Interviewer: The target is a gamma carbonic anhydrase family protein from Aquirhabdus: MLYCFEEYCPTTTVDSAETAWEGWVADSAAVIGQVRLGQSVSVWFGAVIRGDNALIEIGDFSNIQENSVLHTDAGITLSIGQYVTVGHQVTLHGCQIGDNSLIGINAVILNHAVIGKNCIIGANALIPERMVIPDNSIVMGSPGKIVKPASEAVEAMIRMSALHYAEHCKRFKTGLRIHTFE

The starting minibinder is: STPAEQQALKEDFRQFVQLVLTMMPIDPELRKQLQAGLAEDRISDELADVLWDRGDEPMRRFVAKMRAQQ

Predicted structure:
Amino acid sequence: MLYCFEEYCPTTTVDSAETAWEGWVADSAAVIGQVRLGQSVSVWFGAVIRGDNALIEIGDFSNIQENSVLHTDAGITLSIGQYVTVGHQVTLHGCQIGDNSLIGINAVILNHAVIGKNCIIGANALIPERMVIPDNSIVMGSPGKIVKPASEAVEAMIRMSALHYAEHCKRFKTGLRIHTFE
Amino acid sequence: STPAEQQALKEDFRQFVQLVLTMMPIDPELRKQLQAGLAEDRISDELADVLWDRGDEPMRRFVAKMRAQQ
């Protein structure tokens, strides 16, 4: 569901009258207020994106998977680049995530943290406030530590993930229907 | 290419396959091809074509590099 909060409604970044927005927001997801969705962005079941304090922006071909929560504080833009995969049950709070990065299942990223391009944040990792992860890093643990550089294999895999979700959400947009047991 | 370069490319291919198998929902046919590639430590022409079509510039660069070293 898309919700306006006061004067702020979610928007898309599609700026051509001839180009339809090709993203998708699952009915059980909540996208609220000052949220900017890029082209071909998908927001999956139970995800909450609450733009009540400051802008939350999500770049083209990024996906926000099941039960993930995106929120921020006043004066802090939460920004996600293009081709980003945000895995299941991730918490993002007031952070910046560079292009073509993957946030593993159940990871937590806190205020003013900066994740570079082509990074993997491992499952269940904690990225503390203000931590800066350089481009091409693989991070694991709680608190997170850079364990190795990300290779071309990582860059290719993350891009394939982003393109997959951008295409796969079309199947849910048209093929999903309510079922009842009677 | 040197033996060290060949070993690095094989490790990159193994990492790619493991990341896809663990982190992505993929169809059974692609899963079978990736598992075979992992066991043989090489990328088949069929797998290369599928990956080429599913990806863009980063994937195509990666596939081209793998094929050139086989």
């Amino acid at each position: 569901m898309l919700y306006c909060f006061e004067e702020y409604c979610p928007t898309t970044t599609v700026d051509s009258a001839e180009t339809a927005w090709e993203g998708w927001v699952a009915d059980s997801a909540a996208v609220i207020g000052q949220v900017r969705l890029g082209q071909s962005v998908s927001v999956w079941f139970g995800a909450v994106i609450r733009g009540d304090n400051a802008l939350i922006e999500i770049g083209d071909f990024s996906n926000i998977q099941e039960n993930s929560v995106l929120h921020t504080d006043a004066g802090i833009t939460l920004s996600i680049g293009q081709y980003v995969t945000v895995g299941h049950q991730v918490t993002l709070h007031g952070c910046q995530i560079g292009d073509n990065s993957l946030i593993g299942i159940n990871a937590v990223i806190l205020n003013h943290a900066v994740i570079g391009k082509n990074c993997i944040i491992g499952a269940n990792a904690l990225i503390p406030e203000r931590m800066v992860i350089p481009d091409n890093s693989i991070v694991m643990g709680s608190p997170g530590k850079i364990v190795k550089p990300a290779s071309e294999a990582v860059e290719a895999m993350i891009r394939m993930s982003a393109l997959h979700y951008a295409e796969h959400c079309k199947r849910f947009k048209t093929g999903l229907r309510i079922h009842t047991f009677e | 290419s040197t033996p060290a370069e060949q070993q690095a490319l094989k490790e990159d291919f193994r990492q790619f396959v493991q990341l896809v198998l663990t982190m992505m929902p993929i169809d059974p046919e692609l899963r079978k091809q990736l598992q075979a590639g992992l066991a043989e430590d090489r990328i088949s022409d069929e797998l290369a074509d599928v990956l080429w079509d599913r990806g863009d510039e980063p994937m195509r660069r990666f596939v081209a590099k793998m094929r050139a070293q086989q």

Designer: Every structure and outcome here is a computed prediction, with nothing measured in a lab.

Interviewer: What does K32R do to the binder?

Designer: It is predicted to be harmless. Position 32, in the binder's second helix, makes no lasting contact with the target as either lysine or arginine, and the positive charge is preserved. We keep the starting design.

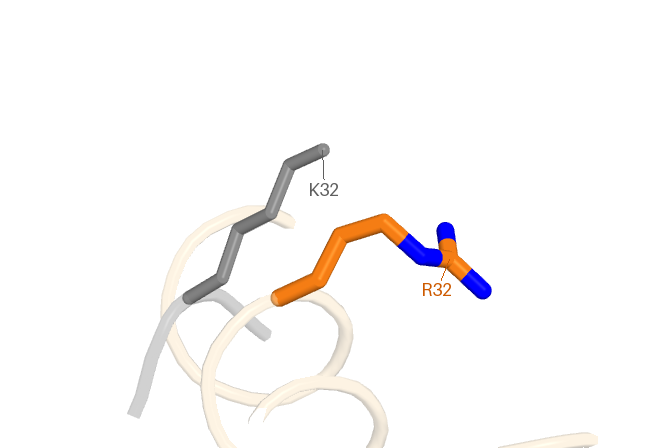
K32R, with no target residue near enough to draw; close-ups show the old side chain in gray, the new one in orange and target residues in blue. Here and below, any dashes link polar atoms that lie close in one sampled model; the text follows the consensus of the predictions, so the two can differ.

Interviewer: And M24P?

Designer: The modelled interaction gets much weaker. The binder's Met24, in the loop after the first helix, lies against the target's Met157, Met160, Ser161 and His164. The mutant has no reliable placement on the target, probably because proline lacks methionine's reach and constrains the backbone.

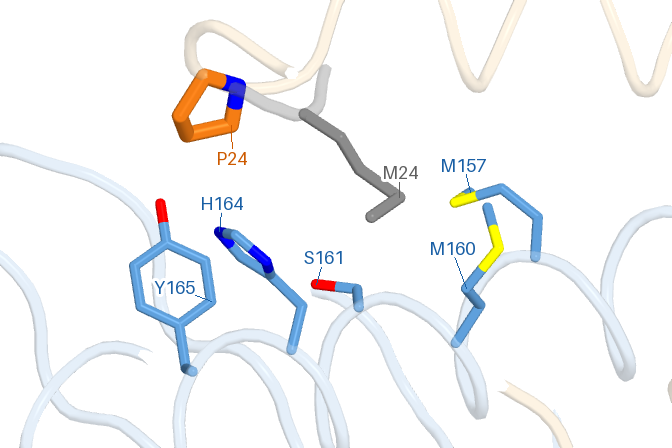
M24P overlaid on the earlier pose, with target Met157, Met160, Ser161, His164 and Tyr165.

Interviewer: How does D12L fare?

Designer: It is predicted to be very harmful. Asp12, in the binder's first helix, only grazes the target's Ser151 and Ala153, yet leucine leaves the binding position uncertain. Such light contacts don't explain the loss, though this edge of the interface may prefer a polar residue.

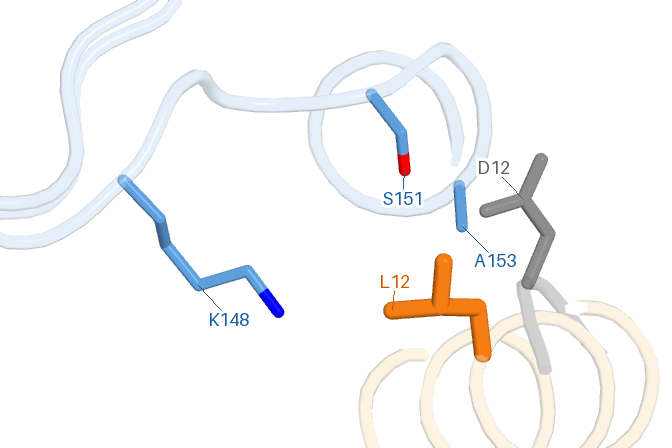
D12L overlaid on the earlier pose, with target Lys148, Ser151 and Ala153.

Interviewer: What about M24F?

Designer: The modelled interaction gets weaker. Phenylalanine keeps the target's Met157 and Ser161 but loses Met160 and His164, and the binder's Phe16, Leu19 and Val20 also give up some packing. A rigid ring seems to fit less well than flexible methionine, and may displace the first helix.

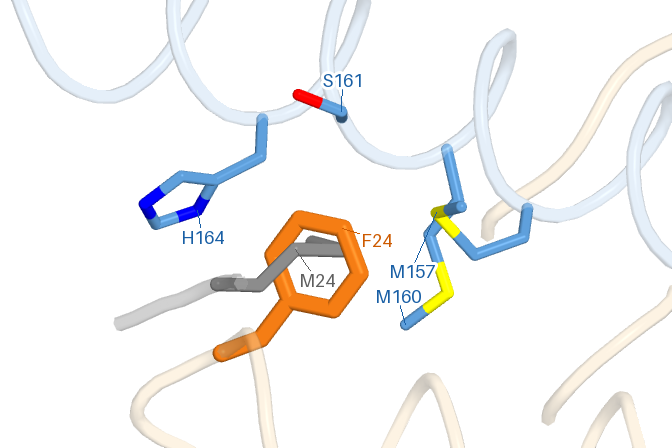
M24F with target Met157, Met160, Ser161 and His164.

Interviewer: What happens with F16Y?

Designer: That is predicted to be severely harmful. Phe16, in the binder's first helix, rests on the target's Ala156, Met157 and Met160, and with tyrosine no dependable complex emerges. This nonpolar patch probably offers the added hydroxyl neither room nor a hydrogen-bond partner.

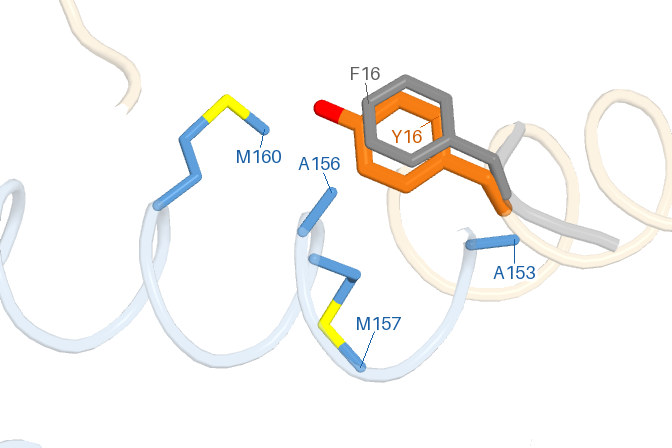
F16Y overlaid on the earlier pose, with target Ala153, Ala156, Met157 and Met160.

Interviewer: And Q15N+R54Y+D56Y?

Designer: The modelled interaction gets far weaker. In the starting binder, Gln15 of the first helix hydrogen-bonds to the target's Ser151, and Arg54 of the third brushes Leu163. The loop residue Asp56 lies against Leu163 and forms a salt bridge with Arg159. The mutant's placement is uncertain. Shortening one side chain and uncharging two others could all matter, so none can be singled out.

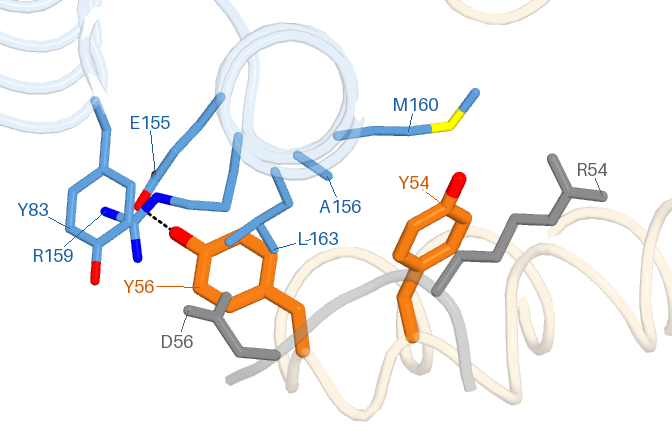
D56Y and R54Y with target Tyr83, Glu155, Ala156, Arg159, Met160 and Leu163.

Interviewer: How about M23I+M24P+F62P?

Designer: This combination is predicted to be very harmful. The binder's Met23, ending the first helix, touches the target's Leu102, while Phe62, in the fourth helix, covers Glu152, Ala153 and Ala156. No convincing complex remains. M24P is badly damaging alone, so we learn little about the other two, although proline generally disrupts a helix.

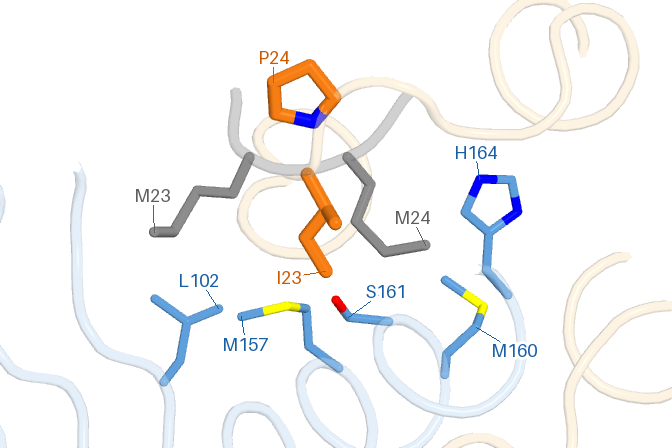
M23I and M24P overlaid on the earlier pose, with target Leu102, Met157, Met160, Ser161 and His164.

Interviewer: What does Q33L do?

Designer: The modelled interaction stays about the same. Neither glutamine nor leucine at this position in the binder's second helix holds a contact with the target. The starting sequence remains the best design so far.

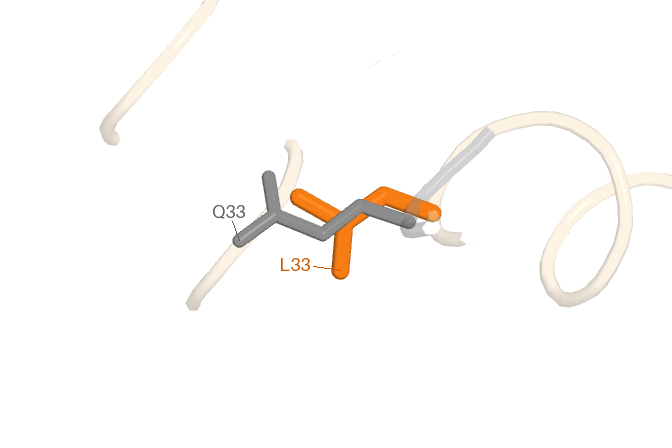
Q33L, with no target residue near enough to draw.

Interviewer: And D12Q+P58K+M59I?

Designer: The modelled interaction gets much stronger, making this the best design so far. In the binder's fourth helix, Lys58 keeps proline's contacts with the target's Glu155 and Arg159 and adds a salt bridge to Glu155, despite the nearby positive charge of Arg159. Ile59 touches Ala156 and Met160, as methionine did, and also Arg159. Gln12 stays peripheral, skimming Glu152 and Ala153.

Elsewhere, the binder's Met23 gains the target's Met157, Val20 loses Met160, and Arg61 loses its salt bridges to Glu152 and Glu155. Closer packing may outweigh those losses, but all three mutations go forward together and the credit can't be divided.

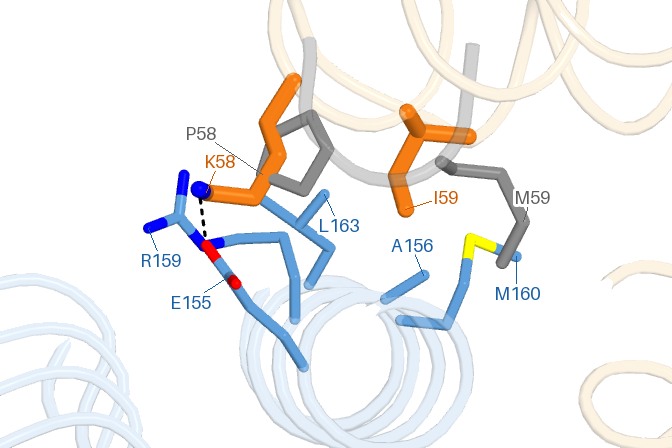
P58K and M59I with target Glu155, Ala156, Arg159, Met160 and Leu163.

Interviewer: On that design, what does Q15E do?

Designer: It is predicted to be helpful, and joins the best design so far. Like glutamine, the binder's Glu15 hydrogen-bonds to the target's Ser151 and lies against Ala153. A charged carboxylate may accept that bond more strongly. The contacts alone don't explain the gain, especially as the binder's Met24 loses its packing on the target's His164 and Pro25 loses its backbone hydrogen bond to it.

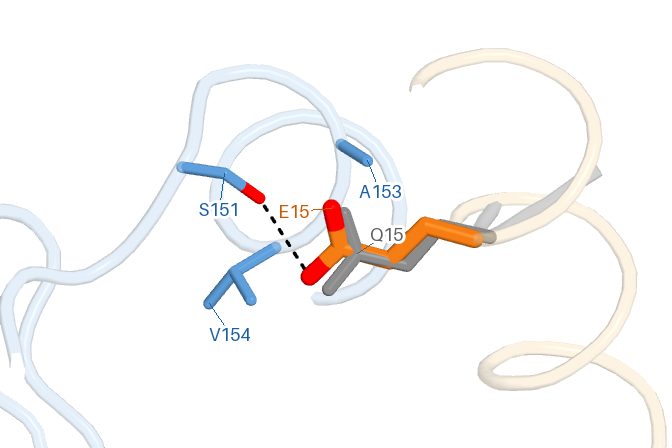
Q15E with target Ser151, Ala153 and Val154.

Interviewer: What about F62H?

Designer: The modelled interaction gets much weaker. The binder's Phe62 covers the target's Ala153 and Ala156, and histidine gives no trustworthy binding position. Alanines leave a shallow nonpolar surface, which probably suits a broad hydrophobic ring better than a smaller, polar one.

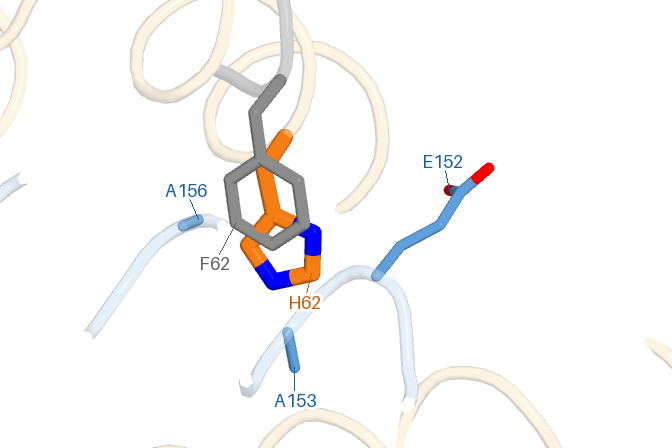
F62H with target Glu152, Ala153 and Ala156.

Interviewer: And I59L?

Designer: It is predicted to be harmful. The binder's Ile59 touches the target's Ala156, Arg159 and Met160, whereas leucine keeps only Met160, although the binder's Val20 regains that residue too. The two side chains are equal in size, so isoleucine's branch near the backbone seems to be what fits.

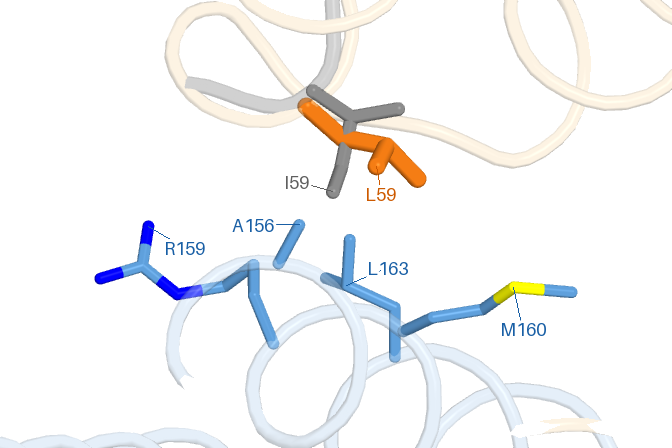
I59L with target Ala156, Arg159, Met160 and Leu163.

Interviewer: How does D56L fare?

Designer: The modelled interaction weakens sharply, and the binder's placement becomes uncertain. Leucine might suit the target's Leu163, but it cannot replace aspartate's salt bridge with Arg159. Aspartate just before a helix can also stabilize its first turn, so the binder's own shape may suffer.

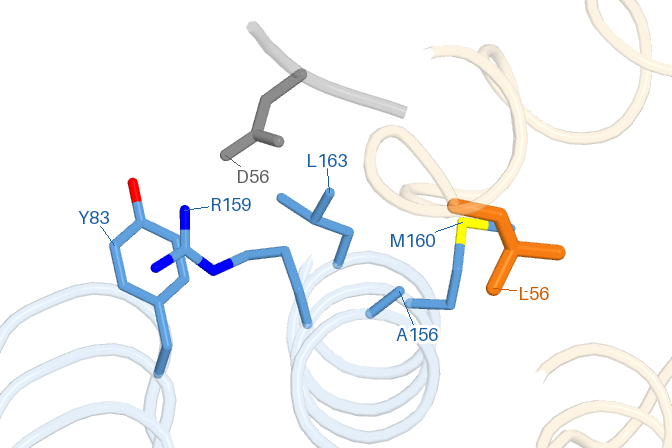
D56L overlaid on the earlier pose, with target Tyr83, Ala156, Arg159, Met160 and Leu163.

Interviewer: What happens with K58Q?

Designer: That is predicted to be harmless. Glutamine hydrogen-bonds to the target's Glu155 and Arg159, giving up lysine's salt bridge with the former but escaping repulsion from the latter. Those effects may cancel. The binder's Met24 also trades the target's Met157 for His164. With no clear gain, Lys58 stays.

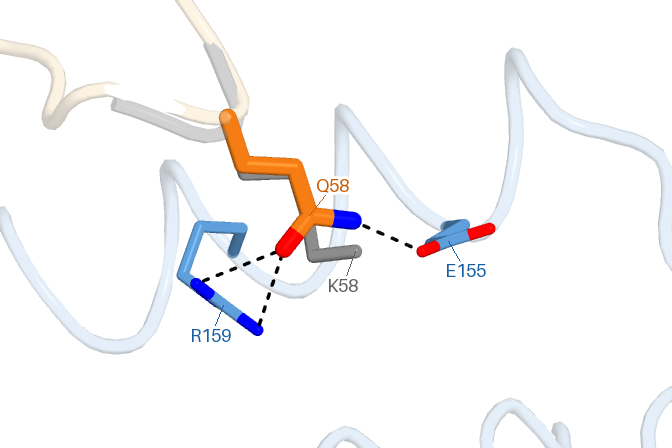
K58Q with target Glu155 and Arg159.

Interviewer: And D56M?

Designer: It is predicted to be very harmful. The binder's Asp56 pairs with the target's Arg159, and methionine, like leucine, yields no reliable complex. Flexibility doesn't rescue a hydrophobic residue here, which suggests that aspartate's charge or its role in the loop is what counts.

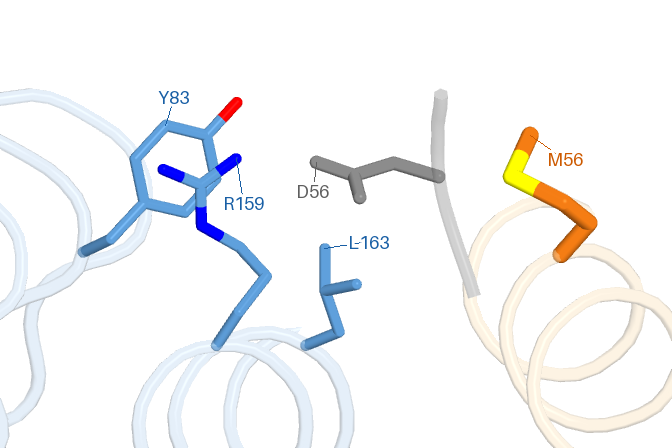
D56M overlaid on the earlier pose, with target Tyr83, Arg159 and Leu163.

Interviewer: What does Q33L do on the best design so far?

Designer: This time the modelled interaction gets stronger, and the mutation is kept. The binder's position 33 still has no lasting target contact. Its Met24 exchanges the target's Met157 for His164, but that also happens with K58Q without benefit, so the contacts don't explain the gain. Leucine might steady the second helix, though its lack of effect on the starting design calls for caution.

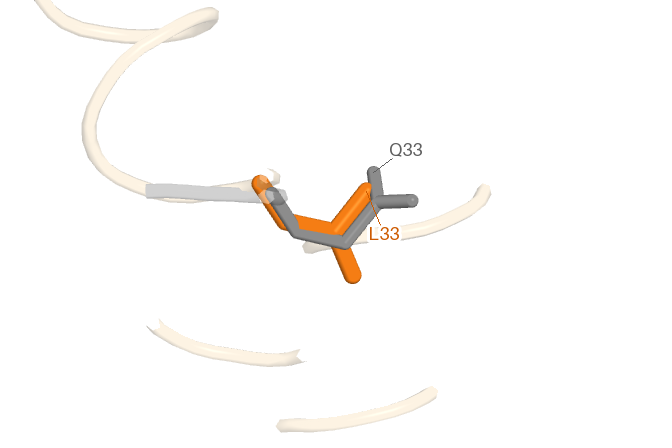
Q33L, with no target residue close enough to show.

Interviewer: How about L19V+G37L+I59M?

Designer: The modelled interaction gets far weaker, with no dependable placement. Leu19, in the binder's first helix, reaches the target's Ala153, Val154 and Met157, and valine may fall short. Gly37, in the second helix, has no lasting target contact, but leucine could crowd the fold. I59M removes the isoleucine that rests on Ala156, Arg159 and Met160. Any of these could contribute.

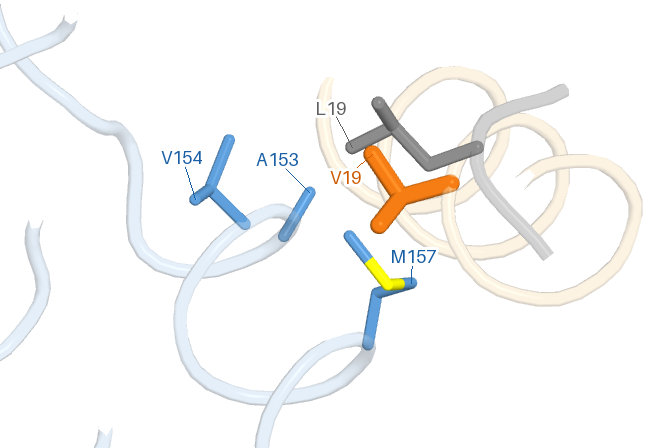
L19V overlaid on the earlier pose, with target Ala153, Val154 and Met157.

Interviewer: And E15D+F16L+F62P?

Designer: This mutant is predicted to be severely harmful, and its position on the target is uncertain. Aspartate may be too short for the hydrogen bond to the target's Ser151. The binder also loses both rings covering Ala153 and Ala156, and gains a proline within its fourth helix. Their separate effects are unknown.

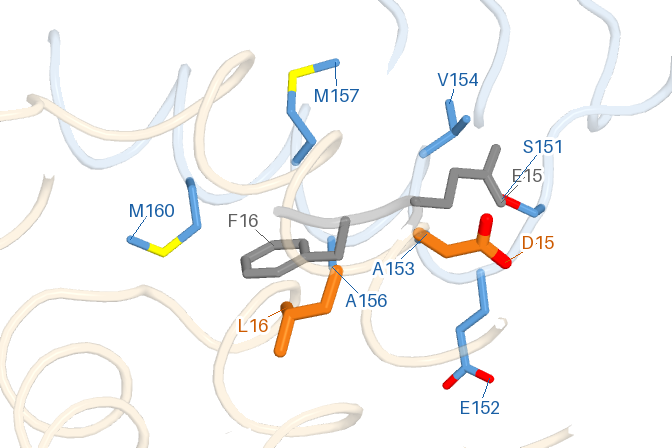
F16L and E15D overlaid on the earlier pose, with target Ser151, Glu152, Ala153, Val154, Ala156, Met157 and Met160.

Interviewer: Which design comes out best overall?

Designer: The one carrying D12Q+Q15E+Q33L+P58K+M59I, whose modelled interaction is much stronger than the starting design's: STPAEQQALKEQFREFVQLVLTMMPIDPELRKLLQAGLAEDRISDELADVLWDRGDEKIRRFVAKMRAQQ

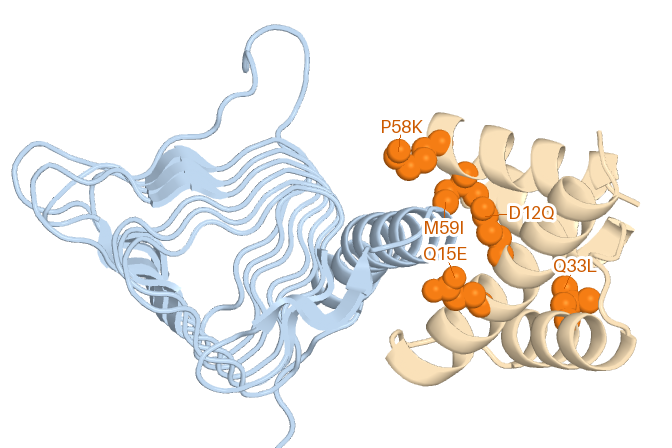
The whole final complex, with the target pale blue, the binder pale orange and side chains that differ from the start as orange spheres.

Interviewer: So what does this target want from a binder?

Designer: The predictions favor closely fitting hydrophobic side chains along the target helix bearing Ala153, Ala156, Met157 and Met160. In the binder, that means phenylalanine at 16 and 62, isoleucine at 59 and flexible methionine at 24. Leu19, Val20, Met23 and Pro25 extend that surface, though none is tested alone.

Around it, they favor polar partners: the binder's Glu15 for the target's Ser151, Asp56 for Arg159, and lysine or glutamine at 58 for Glu155. The binder's Lys65 also pairs with Glu152, but is untested. Away from the interface, Leu33 helps in only one of two backgrounds.

They disfavor more polar rings at binder positions 16 and 62, proline or phenylalanine at 24, leucine at 12 or 59, and hydrophobic replacements for Asp56.